Substitutions in a nanobody against a Rap1a immunity protein domain

The target is a Rap1a immunity protein domain-containing protein from Magnetovibrio blakemorei.

Target sequence: MMQLCKDEISYCLAFISGFREGVMLSVGVANNLKSEGDKFGEIVIGCPPVDVENGLLFMVWKKYMESHPEDLRKFPGITLSYALSEVFPCKTP

Starting nanobody, numbered sequentially along the chain: EVQLVESGGGVVQPGGSLRLSCAASGSDSSFLLMAWYRQAPGKQRELVALISRKGFIVSADSVKGRFTISRVNAKDTVYLQMNSLRPEDTALYYCYMVVRGYYGNYSYWGQGTLVTVSS

Predicted complex (target, then binder):
Amino acid sequence: MMQLCKDEISYCLAFISGFREGVMLSVGVANNLKSEGDKFGEIVIGCPPVDVENGLLFMVWKKYMESHPEDLRKFPGITLSYALSEVFPCKTP
Amino acid sequence: EVQLVESGGGVVQPGGSLRLSCAASGSDSSFLLMAWYRQAPGKQRELVALISRKGFIVSADSVKGRFTISRVNAKDTVYLQMNSLRPEDTALYYCYMVVRGYYGNYSYWGQGTLVTVSS
């Protein structure tokens, strides 16, 4: 996955955009089913500001992967989830 | 509402140094992330460096080893120490912060401070 970003950064920016939109869709569905969709979204991607640039999120994700080589075999959505949750927690501990 | 004010820009010769600062006002808030962006004339705005609340730092490859971002936790202030300045570093530098709010996290931008590197 990170190798594809070296060939074409726009591929990974599009992945981030699709991931965020997919989570927002899932939150909406869960809320319509009264299944605490907002809490689900907070667990999956933390709370990045709605207007944060995907380029910033990509740099956070890239740095996370550089610091966590043990995660290189994990699915890209999982590692993006971990990276965003670390930097953008939703609540004070 | 949070307002960000940058300072420290100016004109400097190649090889020189500048220190930018950005102070936040309007809120006694937890800052999650503080960053510097820059935009040169005719170019897209780019991230220069960021620092998270816990000290996670990312810098653009073009400034690694020359620019250092830092913050003081007791103050709502972020700094950018710029060393070994080059003409291509000439740009309007913007402060950007993510602040924890009651209804979620919010982004704020400063107005920018101009850095000119020329002889």
């Amino acid at each position: 996955m990170m190798q594809l970003c070296k060939d074409e950064i726009s591929y990974c920016l599009a992945f981030i955009s699709g991931f965020r939109e997919g989570v927002m869709l899932s939150v909406g569905v869960a809320n319509n089913l009264k299944s605490e969709g907002d809490k689900f979204g907070e667990i999956v991607i933390g709370c990045p500001p709605v207007d944060v640039e995907n380029g910033l999120l990509f740099m956070v994700w890239k740095k996370y992967m550089e610091s966590h080589p043990e995660d290189l075999r994990k699915f890209p959505g999982i590692t993006l989830s971990y990276a965003l949750s670390e930097v953008f927690p939703c609540k004070t501990p | 509402e949070v307002q960000l004010v940058e300072s420290g820009g100016g004109v400097v010769q190649p090889g020189g140094s500048l220190r930018l600062s950005c102070a936040a006002s309007g809120s006694d808030s937890s800052f999650l992330l503080m960053a510097w962006y820059r935009q040169a004339p005719g170019k897209q705005r780019e991230l220069v460096a960021l620092i998270s609340r816990k000290g996670f730092i990312v810098s653009a490859d073009s400034v690694k080893g020359r620019f250092t971002i830092s913050r003081v936790n007791a103050k709502d202030t972020v700094y950018l120490q710029m060393n070994s300045l080059r003409p291509e570093d000439t740009a309007l530098y913007y402060c950007y912060m993510v602040v924890r709010g009651y209804y979620g996290n919010y982004s704020y931008w400063g107005q920018g401070t101009l850095v000119t590197v020329s002889s």

Every structure and binding outcome here is a computed prediction, with nothing measured at the bench.

1. Q: In the binder's CDR3, Arg100 hydrogen-bonds to the backbone of target Pro89 and Cys90 and rests on Lys91, while Asn105 bonds to the backbone of target Cys47 and Pro89. After R100S+N105D, is binding predicted to be tighter or looser than in the starting design, our first reference?

A: Much looser, with no reliable bound structure. Serine may be too short to reach, and aspartate cannot donate hydrogen bonds as asparagine does. Either could be responsible.

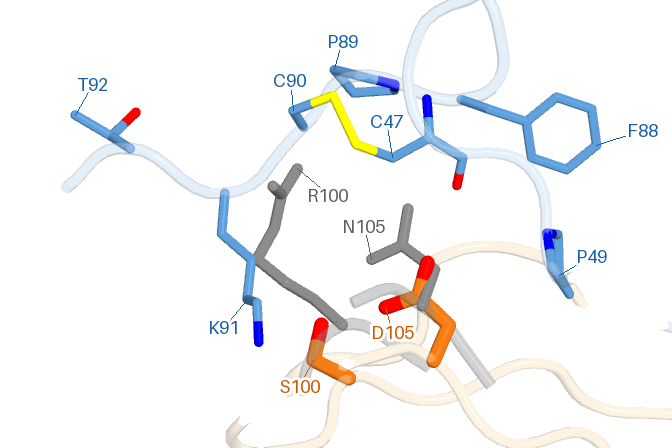
R100S+N105D near target Cys47, Pro89, Cys90 and Lys91, with old side chains gray, new ones orange and target residues blue. The close-ups each come from a single predicted structure, whose polar contacts are dashed; a bond that most other predictions lack is treated as absent in the text.

2. Q: N105R changes only the binder asparagine that bonds to target Cys47 and Pro89. How does it compare with the reference?

A: It probably underperforms by a wide margin, again without a convincing bound arrangement. Arginine can donate hydrogen bonds, so this site likely also needs asparagine's compact, neutral shape.

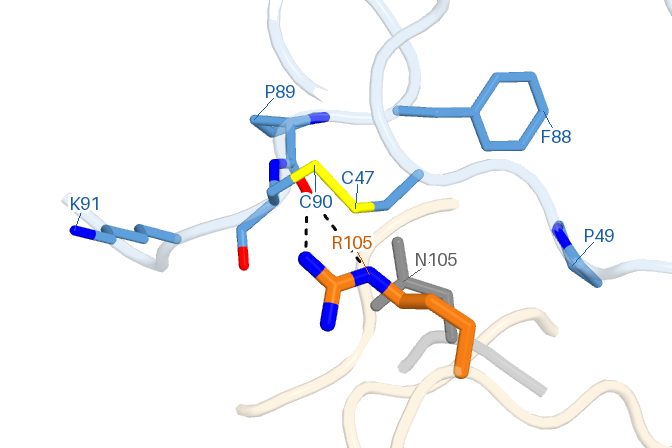
N105R near target Cys47, Pro89 and Cys90.

3. Q: Binder Phe56, in CDR2, lies against target Val60, Lys63 and Val87. If F56M were built, would it be expected to beat the reference?

A: Most likely yes, and by a lot. Methionine keeps all three contacts and adds target Tyr64. Its flexible hydrophobic chain probably settles between these helical residues better than a rigid ring. F56M becomes the reference.

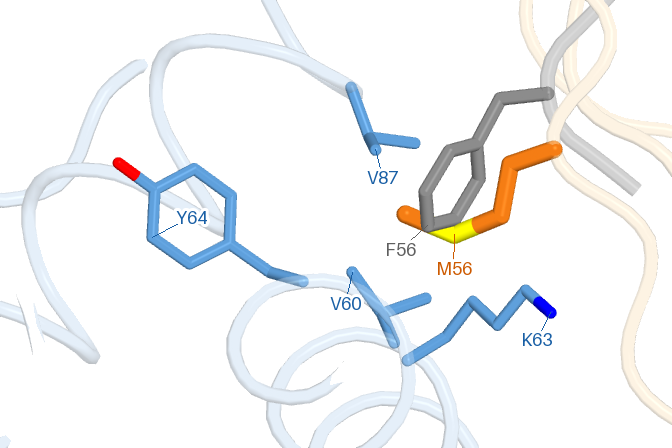
F56M among target Val60, Lys63, Tyr64 and Val87.

4. Q: Binder Val58, in CDR2, sits against target Met59 and Lys63, and Arg100 now only grazes target Pro89 and Cys90. What is the predicted impact of V58A+R100Q?

A: Positive, most likely. Ala58 keeps both contacts, and Gln100 hydrogen-bonds to the backbone of Pro89 and Cys90. Binder Leu50 also picks up target Met59, and binder Ser107 meets target Pro49, although binder Lys64 approaches the like-charged target Lys62. Restored hydrogen bonds or a closer fit could explain the gain. Both substitutions carry forward.

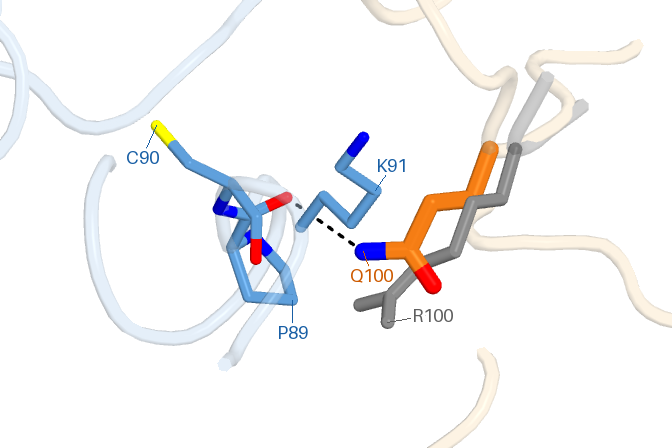
R100Q beside target Pro89, Cys90 and Lys91.

5. Q: Binder Ser107, in CDR3, touches target Pro49 and hydrogen-bonds to Asp51. What is the computed binding outcome of S107G?

A: No meaningful shift, so the reference stays. Glycine loses the bond and only brushes Pro49, while binder Tyr96 gains target Val52. The bond seems dispensable, or the new contact offsets its loss.

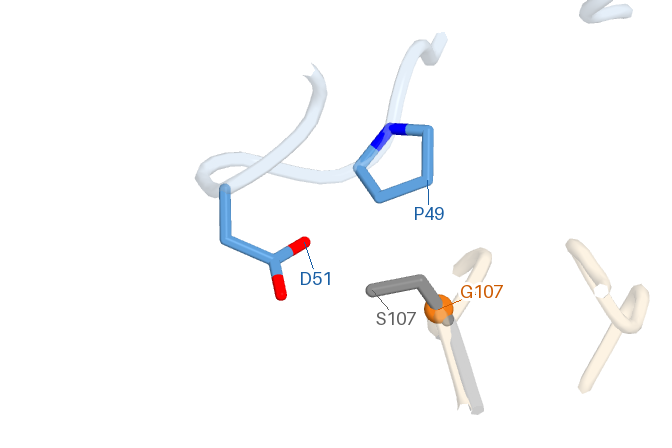
S107G beside target Pro49 and Asp51.

6. Q: Binder Tyr106, also in CDR3, makes only glancing contact with target Pro49. Is any binding penalty predicted for Y106F?

A: None, and no bonus either. Phenylalanine is just as peripheral, suggesting that the hydroxyl does little for binding. Tyr106 stays.

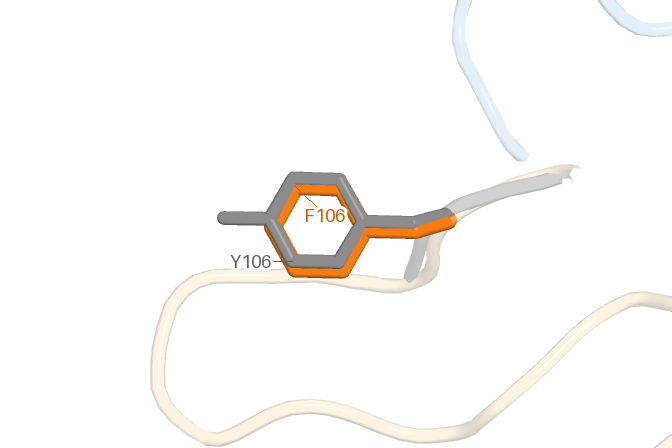
Y106F, with no target residue close enough to be drawn.

7. Q: Binder Arg53, in CDR2, skims target Pro89, and Tyr102, in CDR3, leans on target Lys91. After R53S+Y102R, is modelled binding stronger or weaker?

A: Apparently neither, and the pair is dropped. Ser53 has no lasting target contact, Arg102 hardly reaches Lys91, and binder Asp61 forms a salt bridge with target Lys62. Both substituted positions probably lie on a forgiving rim.

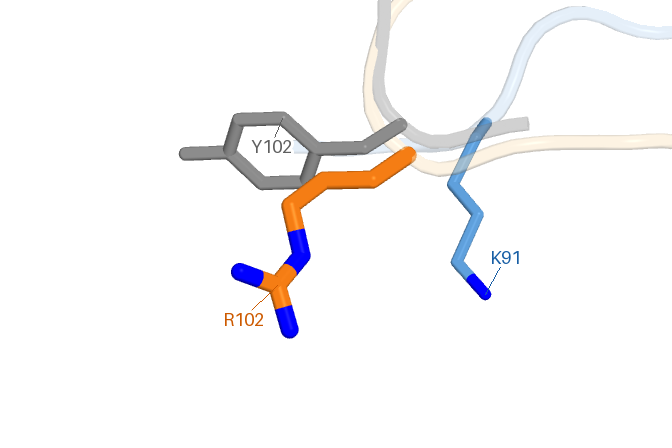
Y102R near target Lys91.

8. Q: Binder Leu33, in CDR1, nestles against target Leu56 and Phe88, while Ile57, in CDR2, just reaches target Lys63. How does L33D+I57R compare with the reference?

A: It probably does far worse, and no dependable complex emerges. Burying aspartate against two hydrophobic residues would be costly, making L33D the likelier cause, though arginine near Lys63 could add repulsion.

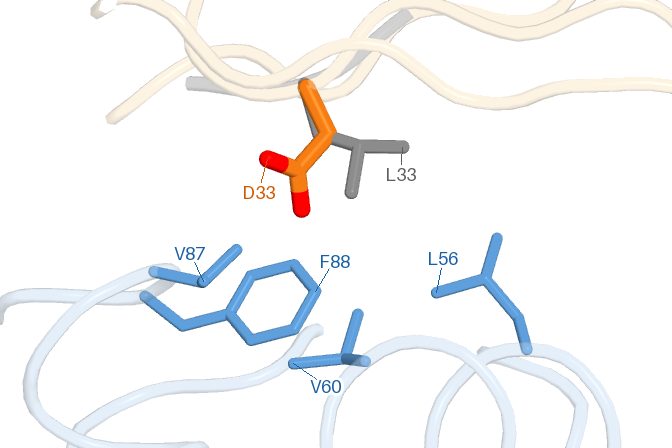
L33D overlaid on the reference pose, near target Leu56, Val60, Val87 and Phe88.

9. Q: Binder Leu32, in CDR1, rests on target Pro89, and Tyr96, in CDR3, on target Leu56. Would L32Q+Y96F be expected to beat the reference?

A: Probably not; it would fall short. Gln32 only skims target Val87, Phe88 and Pro89, while Phe96 keeps Leu56 and adds Val52. Small packing gains appear elsewhere, but binder Arg45 loses its salt bridge to target Glu53, and binder Asn105 its bond to Pro89. Those losses may outweigh the gains, with neither substitution singled out.

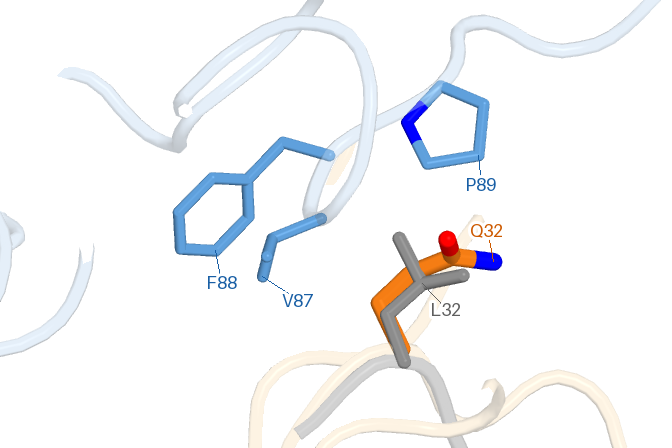
L32Q beside target Val87, Phe88 and Pro89.

10. Q: Binder Ser59, in CDR2, lightly touches target Met59, and binder Tyr102 lies on target Lys91. How would you describe the predicted impact of S59G+Y102I?

A: Negligible, most likely, so neither is kept. Both new residues merely brush those same partners. As in round 7, giving up the tyrosine's contact seems to cost little.

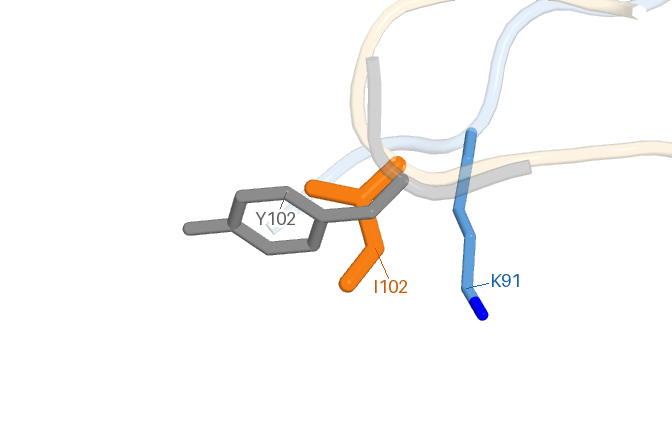
Y102I near target Lys91.

11. Q: Binder Met56 contacts target Val60, Lys63, Tyr64 and Val87, and binder Tyr96 contacts target Leu56. What is the computed binding outcome of M56I+Y96W?

A: A reduction. Ile56 retains only Lys63, although Trp96 spreads across target Pro49, Val52 and Leu56. Binder Tyr37 loses a hydrogen bond to target Glu53, and binder Leu50 leaves target Met59. Branched isoleucine plausibly lacks methionine's reach, but the bulky tryptophan may also shift the fit.

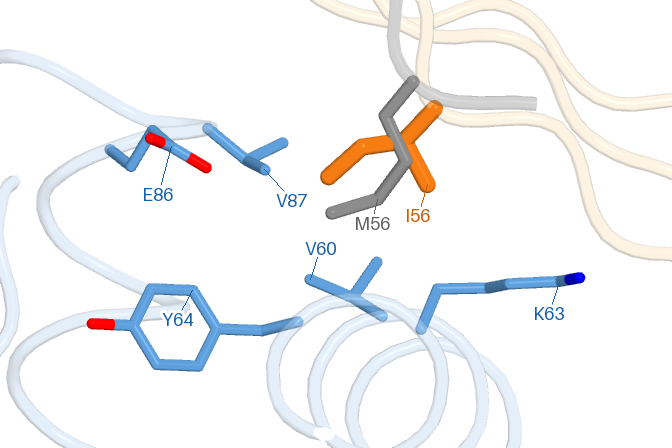
M56I near target Val60, Lys63, Tyr64 and Val87.

12. Q: S107Y replaces the binder serine that touches target Pro49 and bonds to Asp51. Is any binding penalty predicted?

A: Yes, a penalty. Tyrosine keeps both interactions and also presses against Asp51, so the contacts don't explain the drop. Since glycine is tolerated here, the ring may simply be too bulky.

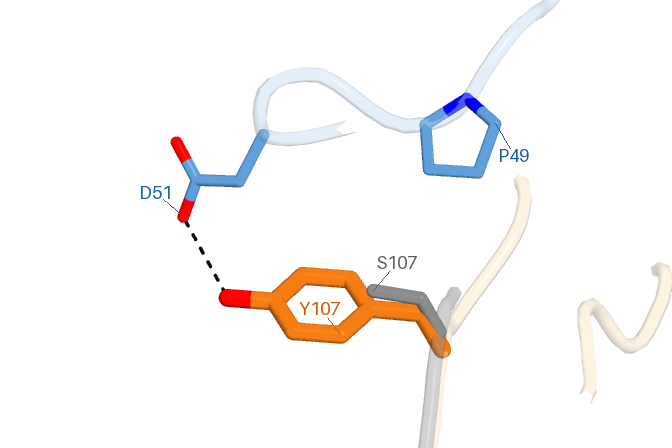
S107Y beside target Pro49 and Asp51.

13. Q: Binder Leu50, in CDR2, meets target Met59, and binder Ser107 engages target Pro49 and Asp51. After L50I+S107N, is predicted binding tighter or looser?

A: It looks unchanged, and the reference stays. Ile50 touches target Leu56, Met59 and Val60, Asn107 preserves serine's interactions, and binder Leu33 gains target Val87. Each substitution keeps the old residue's chemical character, which may be why the pair is tolerated.

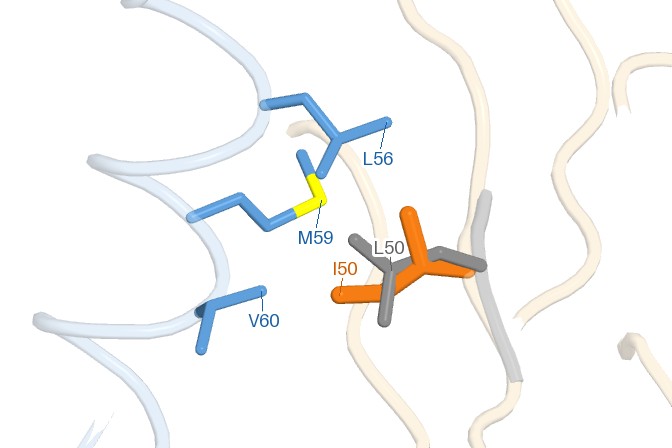
L50I against target Leu56, Met59 and Val60.

14. Q: In the binder's CDR2, Leu50 lies against target Met59, and Ser52 grazes target Val87. How does L50D+S52N compare with the reference?

A: It probably underperforms badly, with no trustworthy bound structure. Isoleucine is accepted at position 50, so placing a charge against the hydrophobic helix face is a likely cause. Asn52 may contribute too.

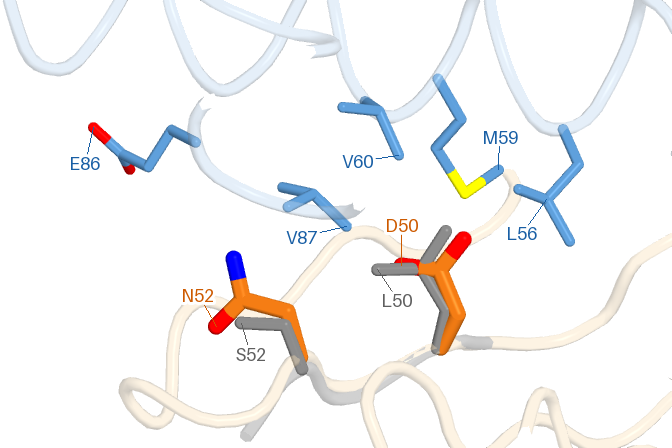
L50D+S52N overlaid on the reference pose, near target Leu56, Met59, Val60 and Val87.

15. Q: Binder Ala35, at the end of CDR1, just reaches target Leu56, and binder Ala58 sits against target Met59 and Lys63. Would A35Q+A58K be expected to beat the reference?

A: Probably not; it would fall far short, and its placement on the target is uncertain. Both substitutions put long polar chains where a methyl group fits, and Lys58 would bring positive charge near target Lys62 and Lys63. Either could disrupt the interface.

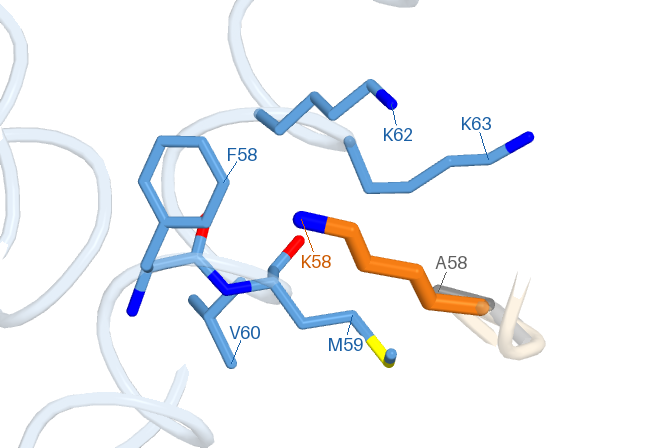
A58K overlaid on the reference pose, near target Met59, Lys62 and Lys63.

16. Q: Binder Ser59 has only a faint contact with target Met59. What impact is S59Y predicted to have?

A: Negligible, most likely, so serine stays. Tyrosine makes the same faint contact. With glycine also tolerated, this side chain probably points away from the interface.

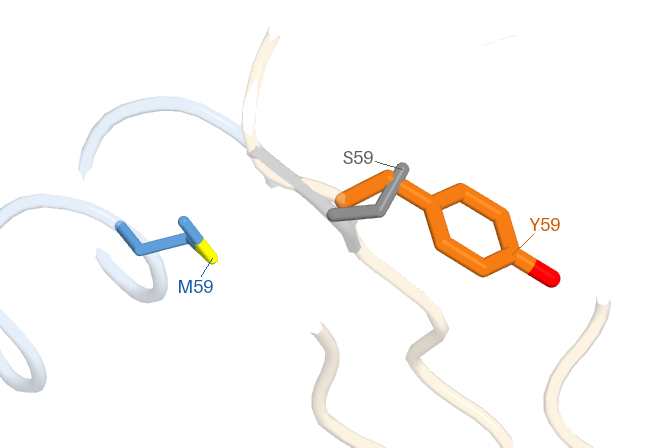
S59Y near target Met59.

17. Q: Binder Leu32 rests on target Pro89, and binder Ser107 touches target Pro49 and bonds to Asp51. What is the computed binding outcome of L32Y+S107A?

A: A large reduction. Tyr32 still meets Pro89, and Ala107 keeps Pro49 but loses the bond. The hydrogen bond from binder Tyr37 to target Glu53 also disappears. Glycine gives up the Asp51 bond harmlessly in round 5, so suspicion falls on the larger ring at position 32, though it is never tested alone.

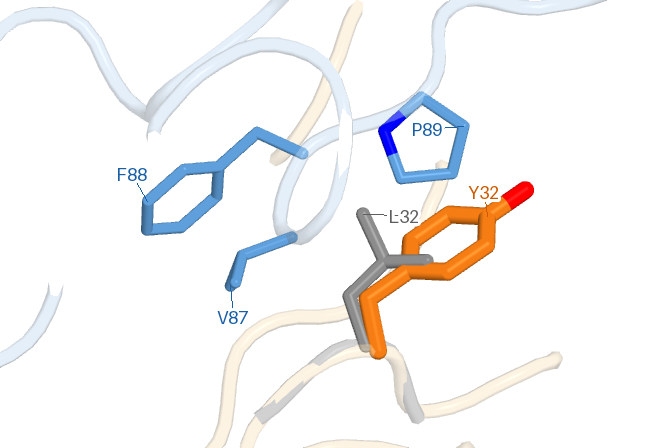
L32Y beside target Val87, Phe88 and Pro89.

18. Q: In the binder's CDR3, Val98 fits against target Pro49 and Phe88, and Tyr102 against target Lys91. Is any binding penalty predicted for V98L+Y102N?

A: Yes, a heavy one. Leu98 loses Phe88, and Asn102 scarcely touches Lys91. Binder Asn105 trades its bond to target Pro89 for contact with Pro49, binder Tyr37 leaves target Leu56, and binder Ser107 leaves Pro49. The salt bridge from binder Asp61 to target Lys62 appears but does not compensate. Position 102 accepts other replacements, so the longer leucine is the likelier disruption.

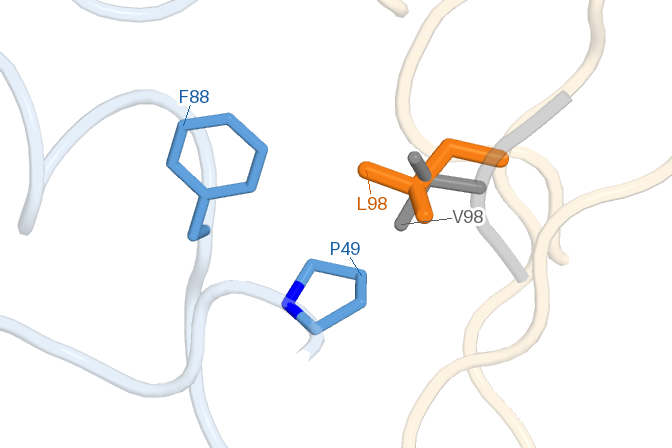
V98L beside target Pro49 and Phe88.

19. Q: Neither binder Phe31, in CDR1, nor Gly101, in CDR3, has a persistent target contact. After F31V+G101T, is predicted binding tighter or looser?

A: Tighter, it seems, and both carry forward. Val31 stays clear of the target, Thr101 only brushes target Lys91, and binder Ser107 loses its contact with target Pro49. These contacts don't explain the gain, which might come from changes in loop shape or flexibility.

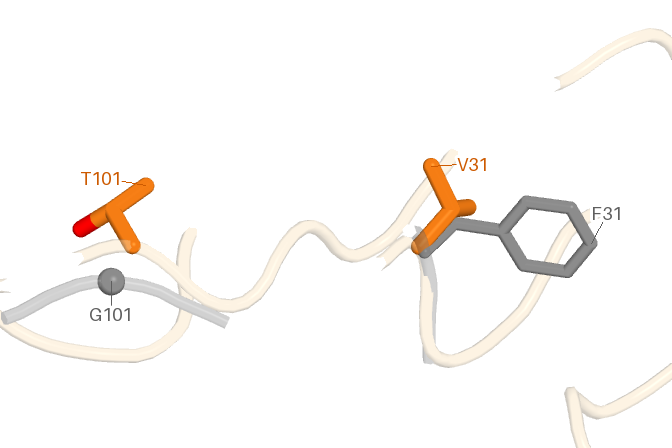
F31V+G101T, with no target residue close enough to be drawn.

The best design overall carries F31V+F56M+V58A+R100Q+G101T. It is predicted to bind far better than the start, with a confidently modelled interface.

Final sequence: EVQLVESGGGVVQPGGSLRLSCAASGSDSSVLLMAWYRQAPGKQRELVALISRKGMIASADSVKGRFTISRVNAKDTVYLQMNSLRPEDTALYYCYMVVQTYYGNYSYWGQGTLVTVSS

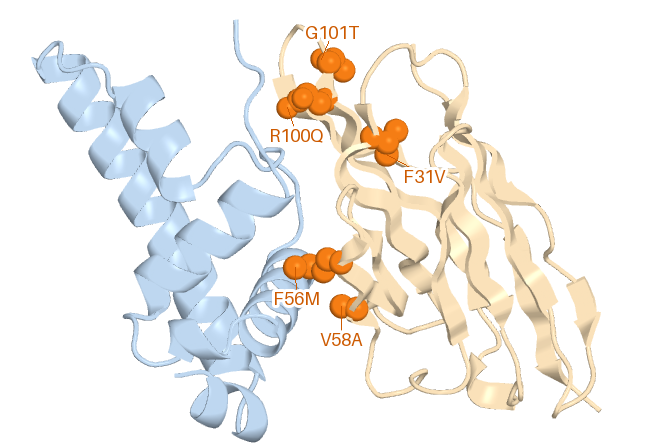
The final complex, with the target pale blue, the binder pale orange and side chains that differ from the start as orange spheres.

For this target, the predictions favor a closely fitted hydrophobic center. Binder Leu33, Tyr37, Leu47, Leu50 and Tyr96 surround target Leu56, while binder Leu32, Leu33 and Val98 cover target Phe88, Pro89 and Pro49. The clearest single gain is flexible methionine at binder position 56, reaching target Val60, Lys63, Tyr64 and Val87. Small side chains appear to suit binder positions 35 and 58.

Around that center, the predictions favor neutral amides for the target's loop backbone: binder Asn105 for Cys47 and Pro89, and binder Gln100 for Pro89. Binder Arg45 adds a salt bridge to target Glu53. Binder positions 53, 59, 102 and 106 look permissive, and position 107 accepts glycine, serine or asparagine.

The modelled results argue against arginine at binder position 105 and tyrosine at 107. Less certainly, because these come from paired substitutions, they also argue against charge at 33, 50 or 58, extra bulk at 32, 35 or 98, and changing Tyr96.